Designing an antibody against a BrnT family toxin

The target is a bacterial toxin of the BrnT family, and the binder is an antibody Fv, made of paired heavy and light variable domains.

Target sequence: MPLTFEWDANKARTNLAKHGIGFEEASTVFGDNLSLTILDPLHSEMEDRFVTIGTSHRGKLLVVVHTERGENMRIISARPARRREQKSYEEKTSEIQ

Starting design: VH: QVQLQESGPGLVKPSETLSLTCTVSGFSVSSYNWHWVRQAPGKGLEWLGVIFADGSTYYNTPFTSRLTISVDTSKNQFSLKLSSVTAADTAVYYCAREFNTRLDHWGQGTLVTVSS VL: EIVLTQSPDFQSVTPKEKVTITCRASQSVYFEFHWYQQKPDQSPKLLIKHATILESGIPSRFSGSGSGTDFTLTINSLEAEDAATYYCQQTNRYPWTFGQGTKLEIK

Predicted starting complex, target first:
């Protein structure tokens, strides 16, 4: 079965209204080979959450909060990257000799 | 359930091309990033390269001139070709699936011996 | 390229004891770091993902800690089946790299 994304429909609507980012666009961040994924310090006791910083198919640098549900990637929130996240992304993508 | 199986000749002559195929079941080969890793007898793991879901590749520095990783979506397979092999290329070769930036499923491995 | 240096290379251990294996990265890899177990004649198996998260199906006696450059794999009460070679891996930068391995043997 292909990689599957899932999300809460109500959360997707509020996220779009608040941040201007739809979860279908957010899912395309996982196609960015240069993305940076770290543990989200804001996580529930029941599951670990991750933060992925990467470029969407529309060319936007996004911060996507997600968790793993079996073989599925569950998207929890998405927003445009701020200066701090952009610096982290650029730092990872720079050459190191 | 994801399963990966390496296949190909176990014996390759020096200077020839080593060619291996990984058959993927349970998931579409076009939906993930796929890696090759090898292990010389008695030695550690060596990362060879990746083919990304978009078809692009990245090869470890020593292999950039000799290594080709490709995908055949009709057979749900990805492949490795390593040209101009020597005895130093004798190893067990593993294919692996990337999920969330880690290798969560590995094939059983296949030994390739480079010998006259 | 990021070099991962494991310690020790070998350890002979008694069942039920606590085992600690360390891995040092030559530069920060944040949490893009994983541990694998390889038993004789088997393929590697993911144990710890993202430095600290136990992979599904792995016994709770295994744990990982650290971030950045210094990482530790702990086996809290060693079982005989834990005799294997353990590898650390970073996935922060291409090329991906592994540590040289740590072989655990049972006394």
């Amino acid at each position: 079965m292909p990689l599957t994304f899932e999300w809460d429909a109500n959360k997707a609507r509020t996220n779009l209204a608040k941040h201007g980012i739809g979860f279908e666009e957010a899912s395309t961040v996982f196609g960015d080979n240069l993305s940076l994924t770290i543990l989200d310090p804001l996580h529930s006791e029941m599951e670990d959450r991750f933060v992925t910083i990467g470029t969407s198919h529309r060319g936007k640098l996004l911060v996507v909060v997600h968790t793993e549900r079996g073989e599925n990637m569950r998207i929890i929130s998405a927003r445009p990257a701020r200066r701090r996240e952009q610096k982290s992304y650029e730092e990872k993508t720079s050459e190191i000799q | 359930q994801v399963q990966l199986q390496e296949s190909g000749p176990g014996l390759v002559k020096p200077s020839e091309t080593l060619s291996l195929t990984c058959t993927v079941s349970g998931f579409s080969v076009s939906s993930y990033n796929w890696h090759w890793v090898r292990q010389a007898p008695g030695k550690g793991l060596e990362w060879l390269g990746v083919i990304f879901a978009d078809g692009s590749t990245y090869y470890n520095t020593p292999f950039t001139s000799r290594l080709t990783i490709s995908v055949d979506t009709s057979k749900n397979q990805f492949s490795l070709k390593l040209s101009s092999v020597t005895a130093a290329d004798t190893a067990v070769y593993y294919c692996a699936r990337e999920f969330n930036t880690r290798l969560d499923h590995w094939g059983q491995g296949t030994l390739v011996t480079v010998s006259s | 390229e990021i070099v991962l240096t494991q310690s020790p290379d070998f350890q002979s251990v008694t069942p039920k004891e606590k085992v600690t294996i360390t891995c040092r990265a030559s530069q920060s890899v944040y949490f893009e770091f994983h541990w694998y177990q390889q038993k004789p004649d088997q393929s590697p198996k993911l144990l710890i993902k993202h430095a600290t998260i136990l992979e599904s199906g792995i016994p709770s006696r295994f744990s990982g800690s650290g971030s950045g450059t210094d990482f530790t794999l702990t086996i809290n009460s060693l079982e005989a089946e834990d005799a294997a070679t353990y590898y650390c891996q970073q996935t922060n930068r291409y090329p991906w790299t592994f540590g040289q391995g740590t072989k655990l043997e049972i006394k």

The site takes in target strand residues L36 to L39, F50 and E68, helix residues E91 and K92, and loop residues such as S35, E71 and the N-terminal M1 to L3. Antibody residues are marked HC (heavy chain) or LC (light chain), and numbering runs sequentially along each chain. All structures and outcomes here are computed, so read every effect on binding as a prediction, not a measurement. Each variant is made from the current lead, the best design up to that point, and compared with it.

Problem: What does HC T101K, in CDR-H3, do to the starting design?

Solution: Predicted binding is greatly improved, and this variant becomes the current lead. Threonine only grazes target T37, whereas lysine hydrogen-bonds to the backbone of target S35. Its longer reach probably explains the gain, even though it brings a positive charge near target K92. Elsewhere, HC Y32 gains a hydrogen bond to the backbone of target E71, and HC S31 loses contact with target P2.

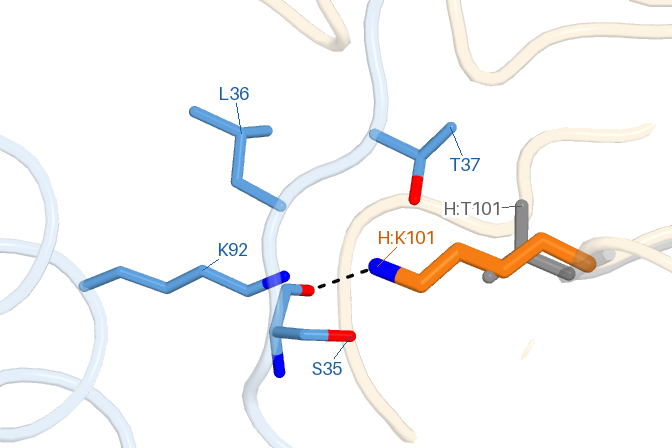
HC T101K beside target S35, L36, T37 and K92, with the old side chain in gray, the new one in orange and target residues in blue. In every panel, a dashed line is a polar contact in that particular model; the discussion ignores those that don't recur across predictions.

Problem: How does LC R93Q, in CDR-L3, fare?

Solution: Predicted binding is essentially unchanged, so the lead stands. In the current lead, arginine lies against target E95 and forms a salt bridge with it. Neutral glutamine rests on target I96 instead, and LC F31 loses contact with target L39. The salt bridge appears to contribute little.

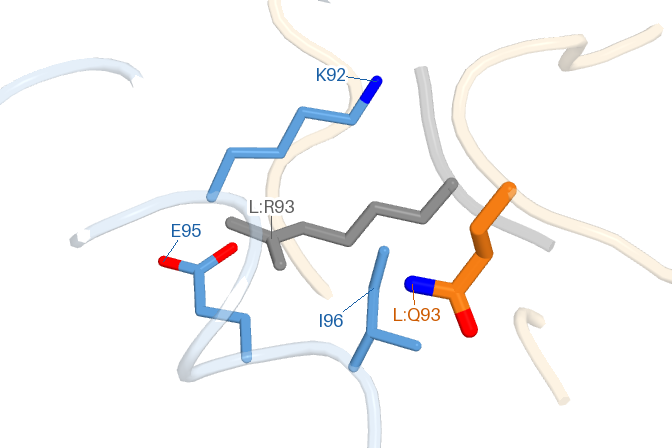
LC R93Q with target K92, E95 and I96.

Problem: What follows from HC K101S, in CDR-H3?

Solution: The variant comes out far behind in the prediction, and lysine stays. Where lysine bonds to the backbone of target S35, the serine variant cannot be placed reliably, so its contacts are unknown. Both serine and threonine trail lysine, which suggests that a short hydroxyl side chain cannot replace a long amine here.

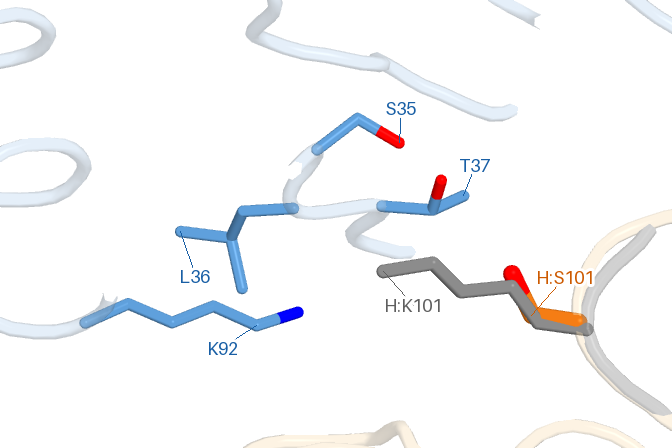
HC K101S with target S35, L36, T37 and K92.

Problem: What is the effect of LC R93K, in CDR-L3?

Solution: The change is computed to be neutral and is not kept. Lysine retains the positive charge but gives up the salt bridge to target E95, settling against target K92 and hydrogen-bonding to its backbone. LC F31 again loses target L39. This position seems to accept several long polar side chains, each finding a different partner.

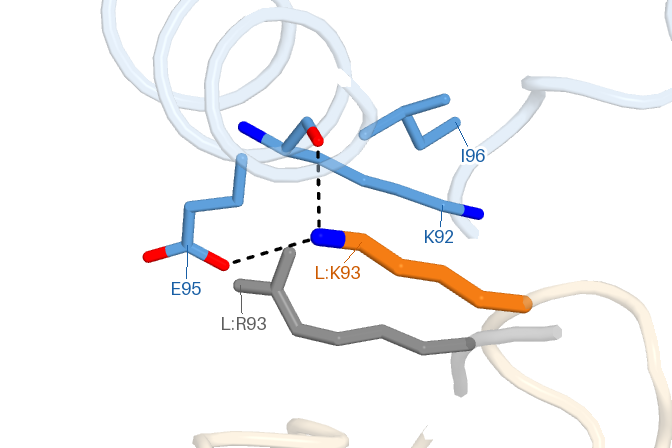
LC R93K near target K92, E95 and I96.

Problem: How does the design respond to HC F99S, in CDR-H3?

Solution: The modelled interaction gets weaker, so phenylalanine is retained. Its ring lies across target E68, E71 and N72, while serine makes no lasting contact. Even polar residues offer carbon surfaces for a ring to cover, and losing that coverage is the likely cost.

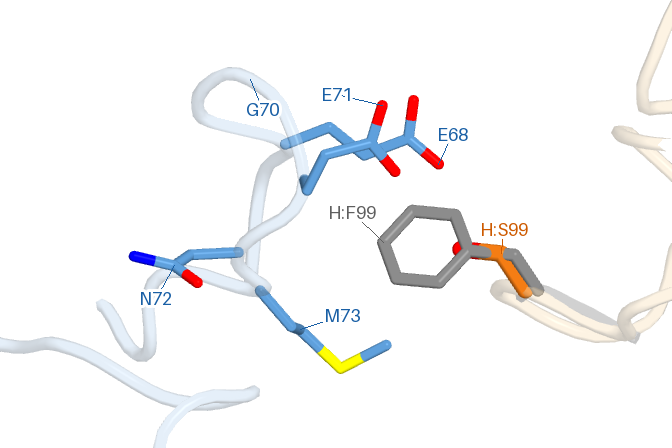
HC F99S with target E68, G70, E71, N72 and M73.

Problem: What happens with HC S56Y, in CDR-H2?

Solution: The variant draws level with the current lead in the prediction and is set aside. Serine only brushes target N33, and tyrosine does no more. The larger side chain apparently finds no additional surface to engage.

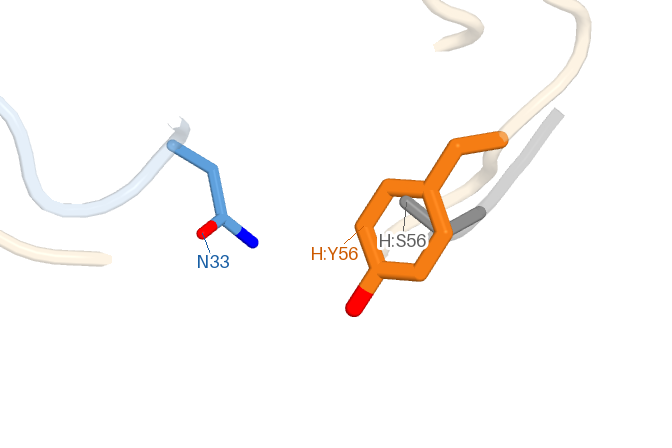
HC S56Y beside target N33.

Problem: Where does LC E32M, in CDR-L1, leave the design?

Solution: Predicted binding is sharply reduced, and glutamate stays. It fits against target L36 and T37, hydrogen-bonds to the T37 backbone and forms a salt bridge with target K92. Methionine keeps only the packing against T37. It has similar reach but no charge, which points to the carboxylate as the important feature.

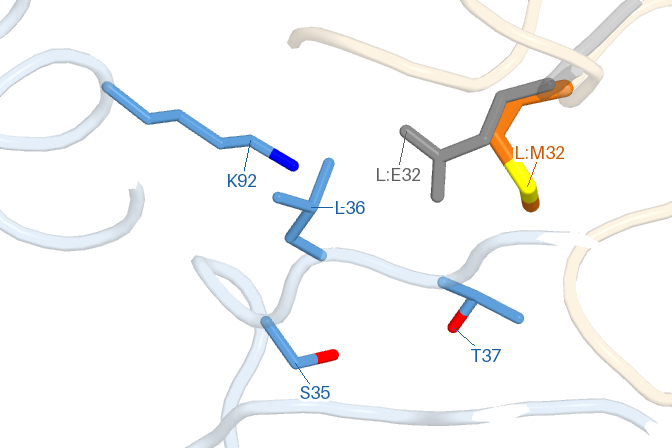
LC E32M with target S35, L36, T37 and K92.

Problem: What about LC E32I at the same position?

Solution: This change is computed to be strongly unfavorable and is dropped. Isoleucine also touches only target T37, with neither the hydrogen bond nor the salt bridge. In addition, HC Y32 loses its bond to the backbone of target E71, and LC Y30 loses contact with target L36. Two differently shaped hydrophobic residues give the same result, strengthening the case for glutamate's polar contacts.

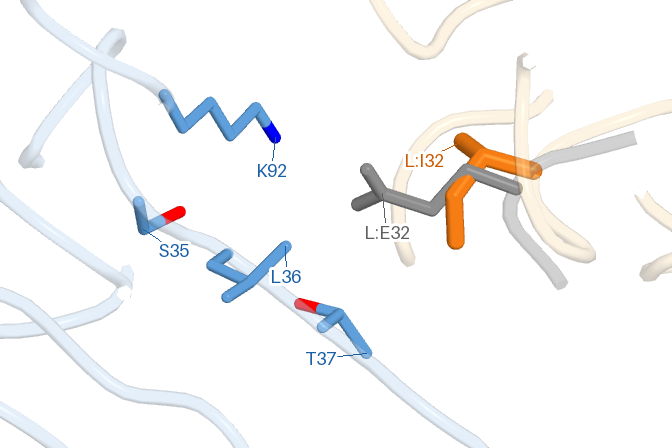
LC E32I with target S35, L36, T37 and K92.

Problem: How does LC F31T, in CDR-L1, compare?

Solution: It comes out ahead in the prediction and becomes the current lead, carrying HC T101K with it. Phenylalanine leans on target L39, whereas threonine hydrogen-bonds to that residue's backbone. Meanwhile, LC H50 picks up contact with L39. The benefit may come from giving the strand's backbone a polar partner, a role that phenylalanine's ring cannot fill.

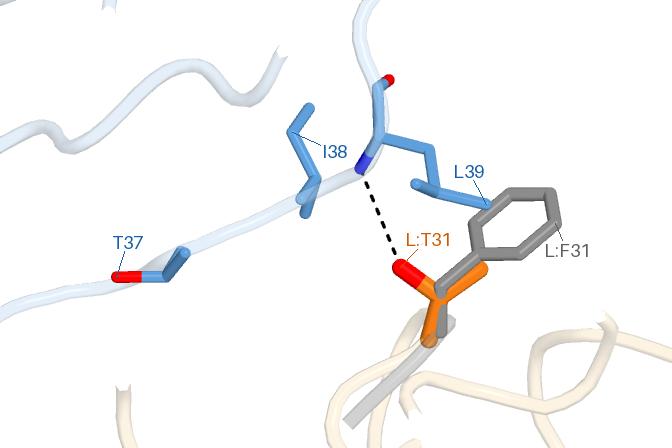
LC F31T alongside target T37, I38 and L39.

Problem: What comes of LC N92Y, in CDR-L3?

Solution: The modelled interaction gets stronger, and the change joins the current lead. Asparagine's backbone hydrogen bond to target K92 is preserved, and tyrosine adds packing against target L36 and K92. Its ring plausibly suits the leucine and the carbon stem of the lysine. Two hydrogen bonds also appear and may help: an additional one from HC K101 to target S35, and one from LC R93 to the backbone of target E91.

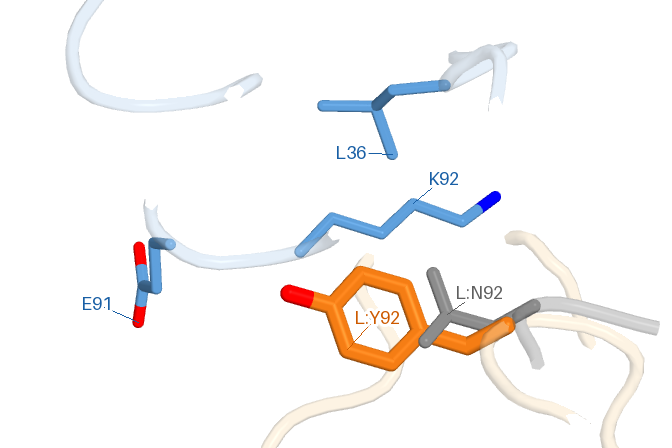
LC N92Y with target L36, E91 and K92.

Problem: What does LC T31V, in CDR-L1, do?

Solution: Predicted binding holds steady, and threonine remains. Valine is similar in size but has no hydroxyl, so it trades the bond to the backbone of target L39 for contact with target I38. LC Y94 also comes to rest against target N33. The hydrogen bond thus looks replaceable, and compact size may be part of threonine's advantage over phenylalanine.

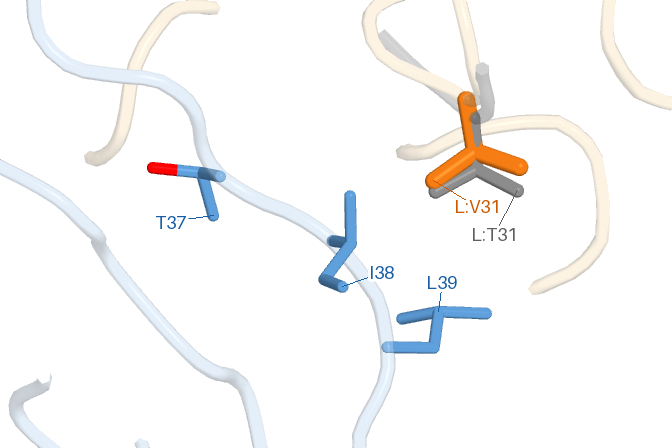
LC T31V alongside target T37, I38 and L39.

Problem: How does HC F27R, in CDR-H1, turn out?

Solution: The modelled interaction is about as strong as before, so the lead is unchanged. Phenylalanine sits against target E71, and arginine forms a salt bridge with it. Charged groups must shed water to pair up, which may explain why the exchange brings no net gain.

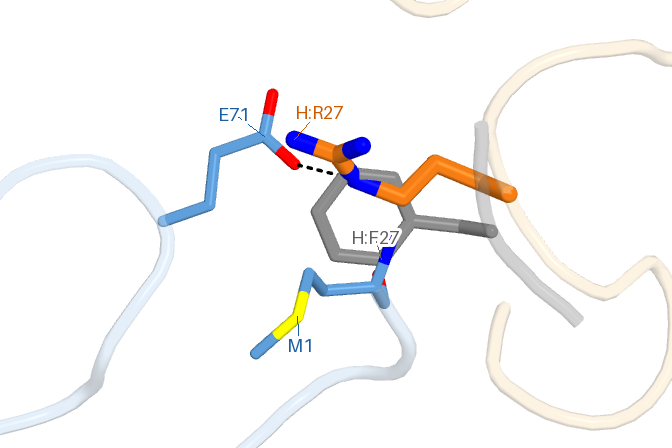
HC F27R near target M1 and E71.

Problem: What is the result of HC R97S, in CDR-H3?

Solution: The prediction shows no clear difference, and arginine is kept. Its salt bridge to target E71 disappears, and serine finds no stable partner on the target. However, HC H105 gains a hydrogen bond to E71, which may offset the loss.

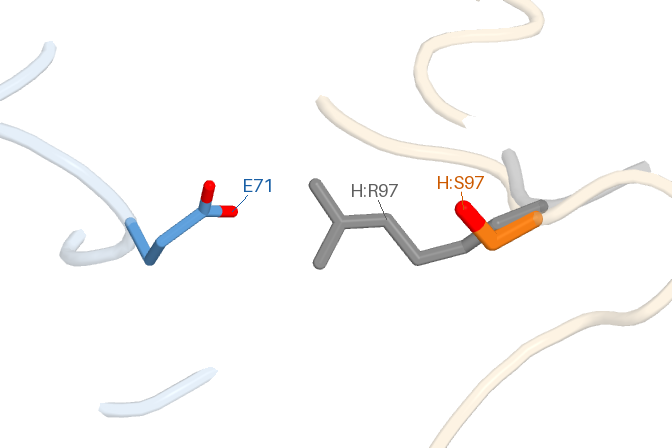
HC R97S near target E71.

Problem: How does HC S28D, in CDR-H1, affect the design?

Solution: Predicted binding is about the same, and the change is not carried forward. Serine hardly reaches target M1. Aspartate hydrogen-bonds to the M1 backbone, in part through its own backbone, and lies against target M1 and P2. Chain ends are often mobile, so contacts there may be worth little.

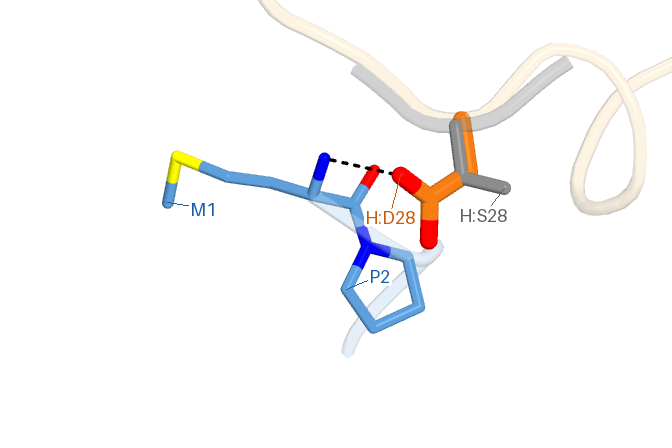
HC S28D beside target M1 and P2.

Problem: What happens with LC H50W, in CDR-L2?

Solution: The variant comes out behind in the prediction, so histidine stays. Histidine rests against target F50, and tryptophan reaches both F50 and target T37. HC K101 gains packing and a hydrogen bond with T37, and HC Y32 bonds to the backbone of target E71, but LC E32 loses contact with target L36. These contacts do not readily explain the decline, though the bulkier ring may disturb the fit of LC E32.

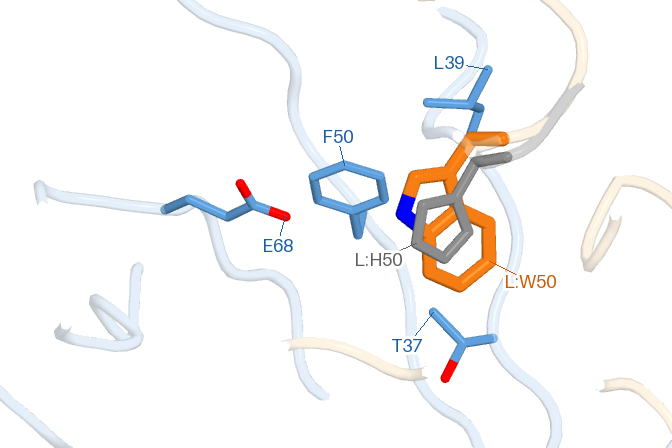
LC H50W with target T37, L39, F50 and E68.

Problem: How does LC Y30F, in CDR-L1, fare?

Solution: The change is computed to make little difference, and tyrosine is retained. Both rings cover target L36 and I38, but phenylalanine lacks the hydroxyl and loses the hydrogen bond to target E91. HC K101 gains contact with target T37. The hydroxyl appears dispensable.

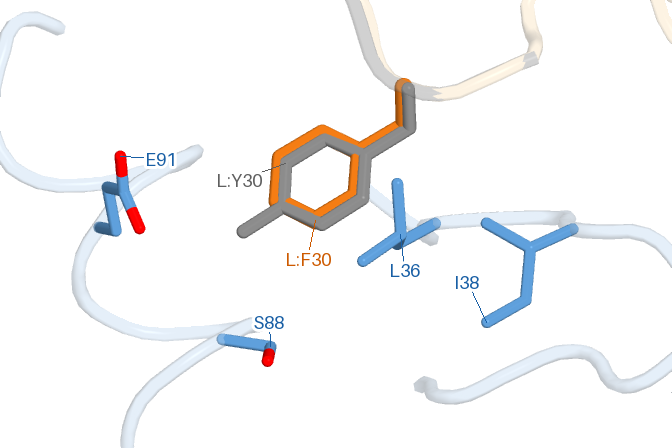
LC Y30F with target L36, I38, S88 and E91.

Problem: What is the effect of HC Y32W, in CDR-H1?

Solution: Predicted binding is effectively unchanged, and the current lead stands. Tyrosine and tryptophan both lie against target L3, while HC F99 adds contact with target M73. Either ring seems adequate for this leucine.

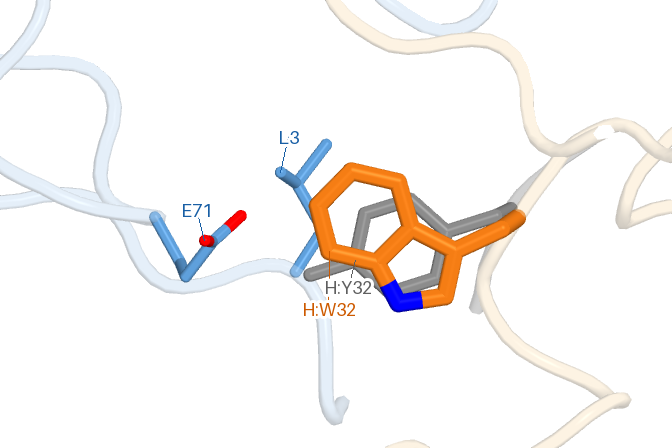
HC Y32W near target L3 and E71.

The best design overall is HC T101K + LC F31T + LC N92Y. It comes out far ahead of the start in the prediction, and its interface is modelled with confidence.

Final design: VH: QVQLQESGPGLVKPSETLSLTCTVSGFSVSSYNWHWVRQAPGKGLEWLGVIFADGSTYYNTPFTSRLTISVDTSKNQFSLKLSSVTAADTAVYYCAREFNKRLDHWGQGTLVTVSS VL: EIVLTQSPDFQSVTPKEKVTITCRASQSVYTEFHWYQQKPDQSPKLLIKHATILESGIPSRFSGSGSGTDFTLTINSLEAEDAATYYCQQTYRYPWTFGQGTKLEIK

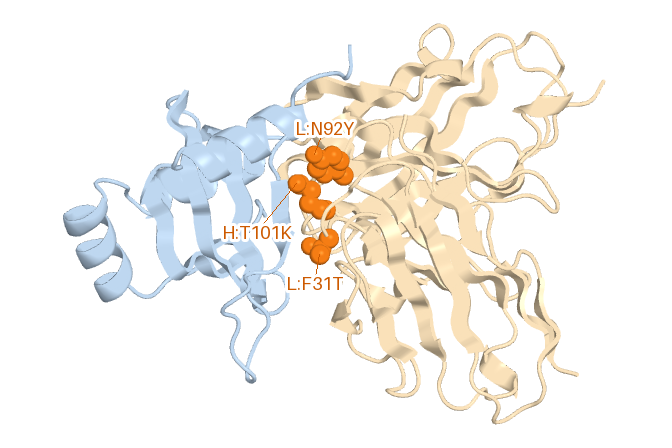
The whole final complex, with the target in pale blue, the binder in pale orange and the side chains of HC K101, LC T31 and LC Y92 as orange spheres.

What does this target want from a binder? The predictions favor one that engages the target's backbone from S35 to L39, together with nearby K92. The largest effects come from HC 101, where a long lysine reaches target S35, and LC 32, where glutamate pairs with both the T37 backbone and K92 of the target. They also favor a compact threonine or valine at LC 31, tyrosine at LC 92 against target L36 and K92, and phenylalanine at HC 99 against target E68 and E71. In the final model, HC N100, HC R102 and LC K49 make polar contacts with target E68, though no variant tests their contribution.

The changes tried at HC 27, 28, 32, 56 and 97 and at LC 30 and 93 leave predicted binding about the same, even where a salt bridge or hydrogen bond comes or goes. The predictions argue against serine or threonine at HC 101, hydrophobic replacements for LC E32, serine at HC 99, and the bulk of phenylalanine at LC 31 or tryptophan at LC 50.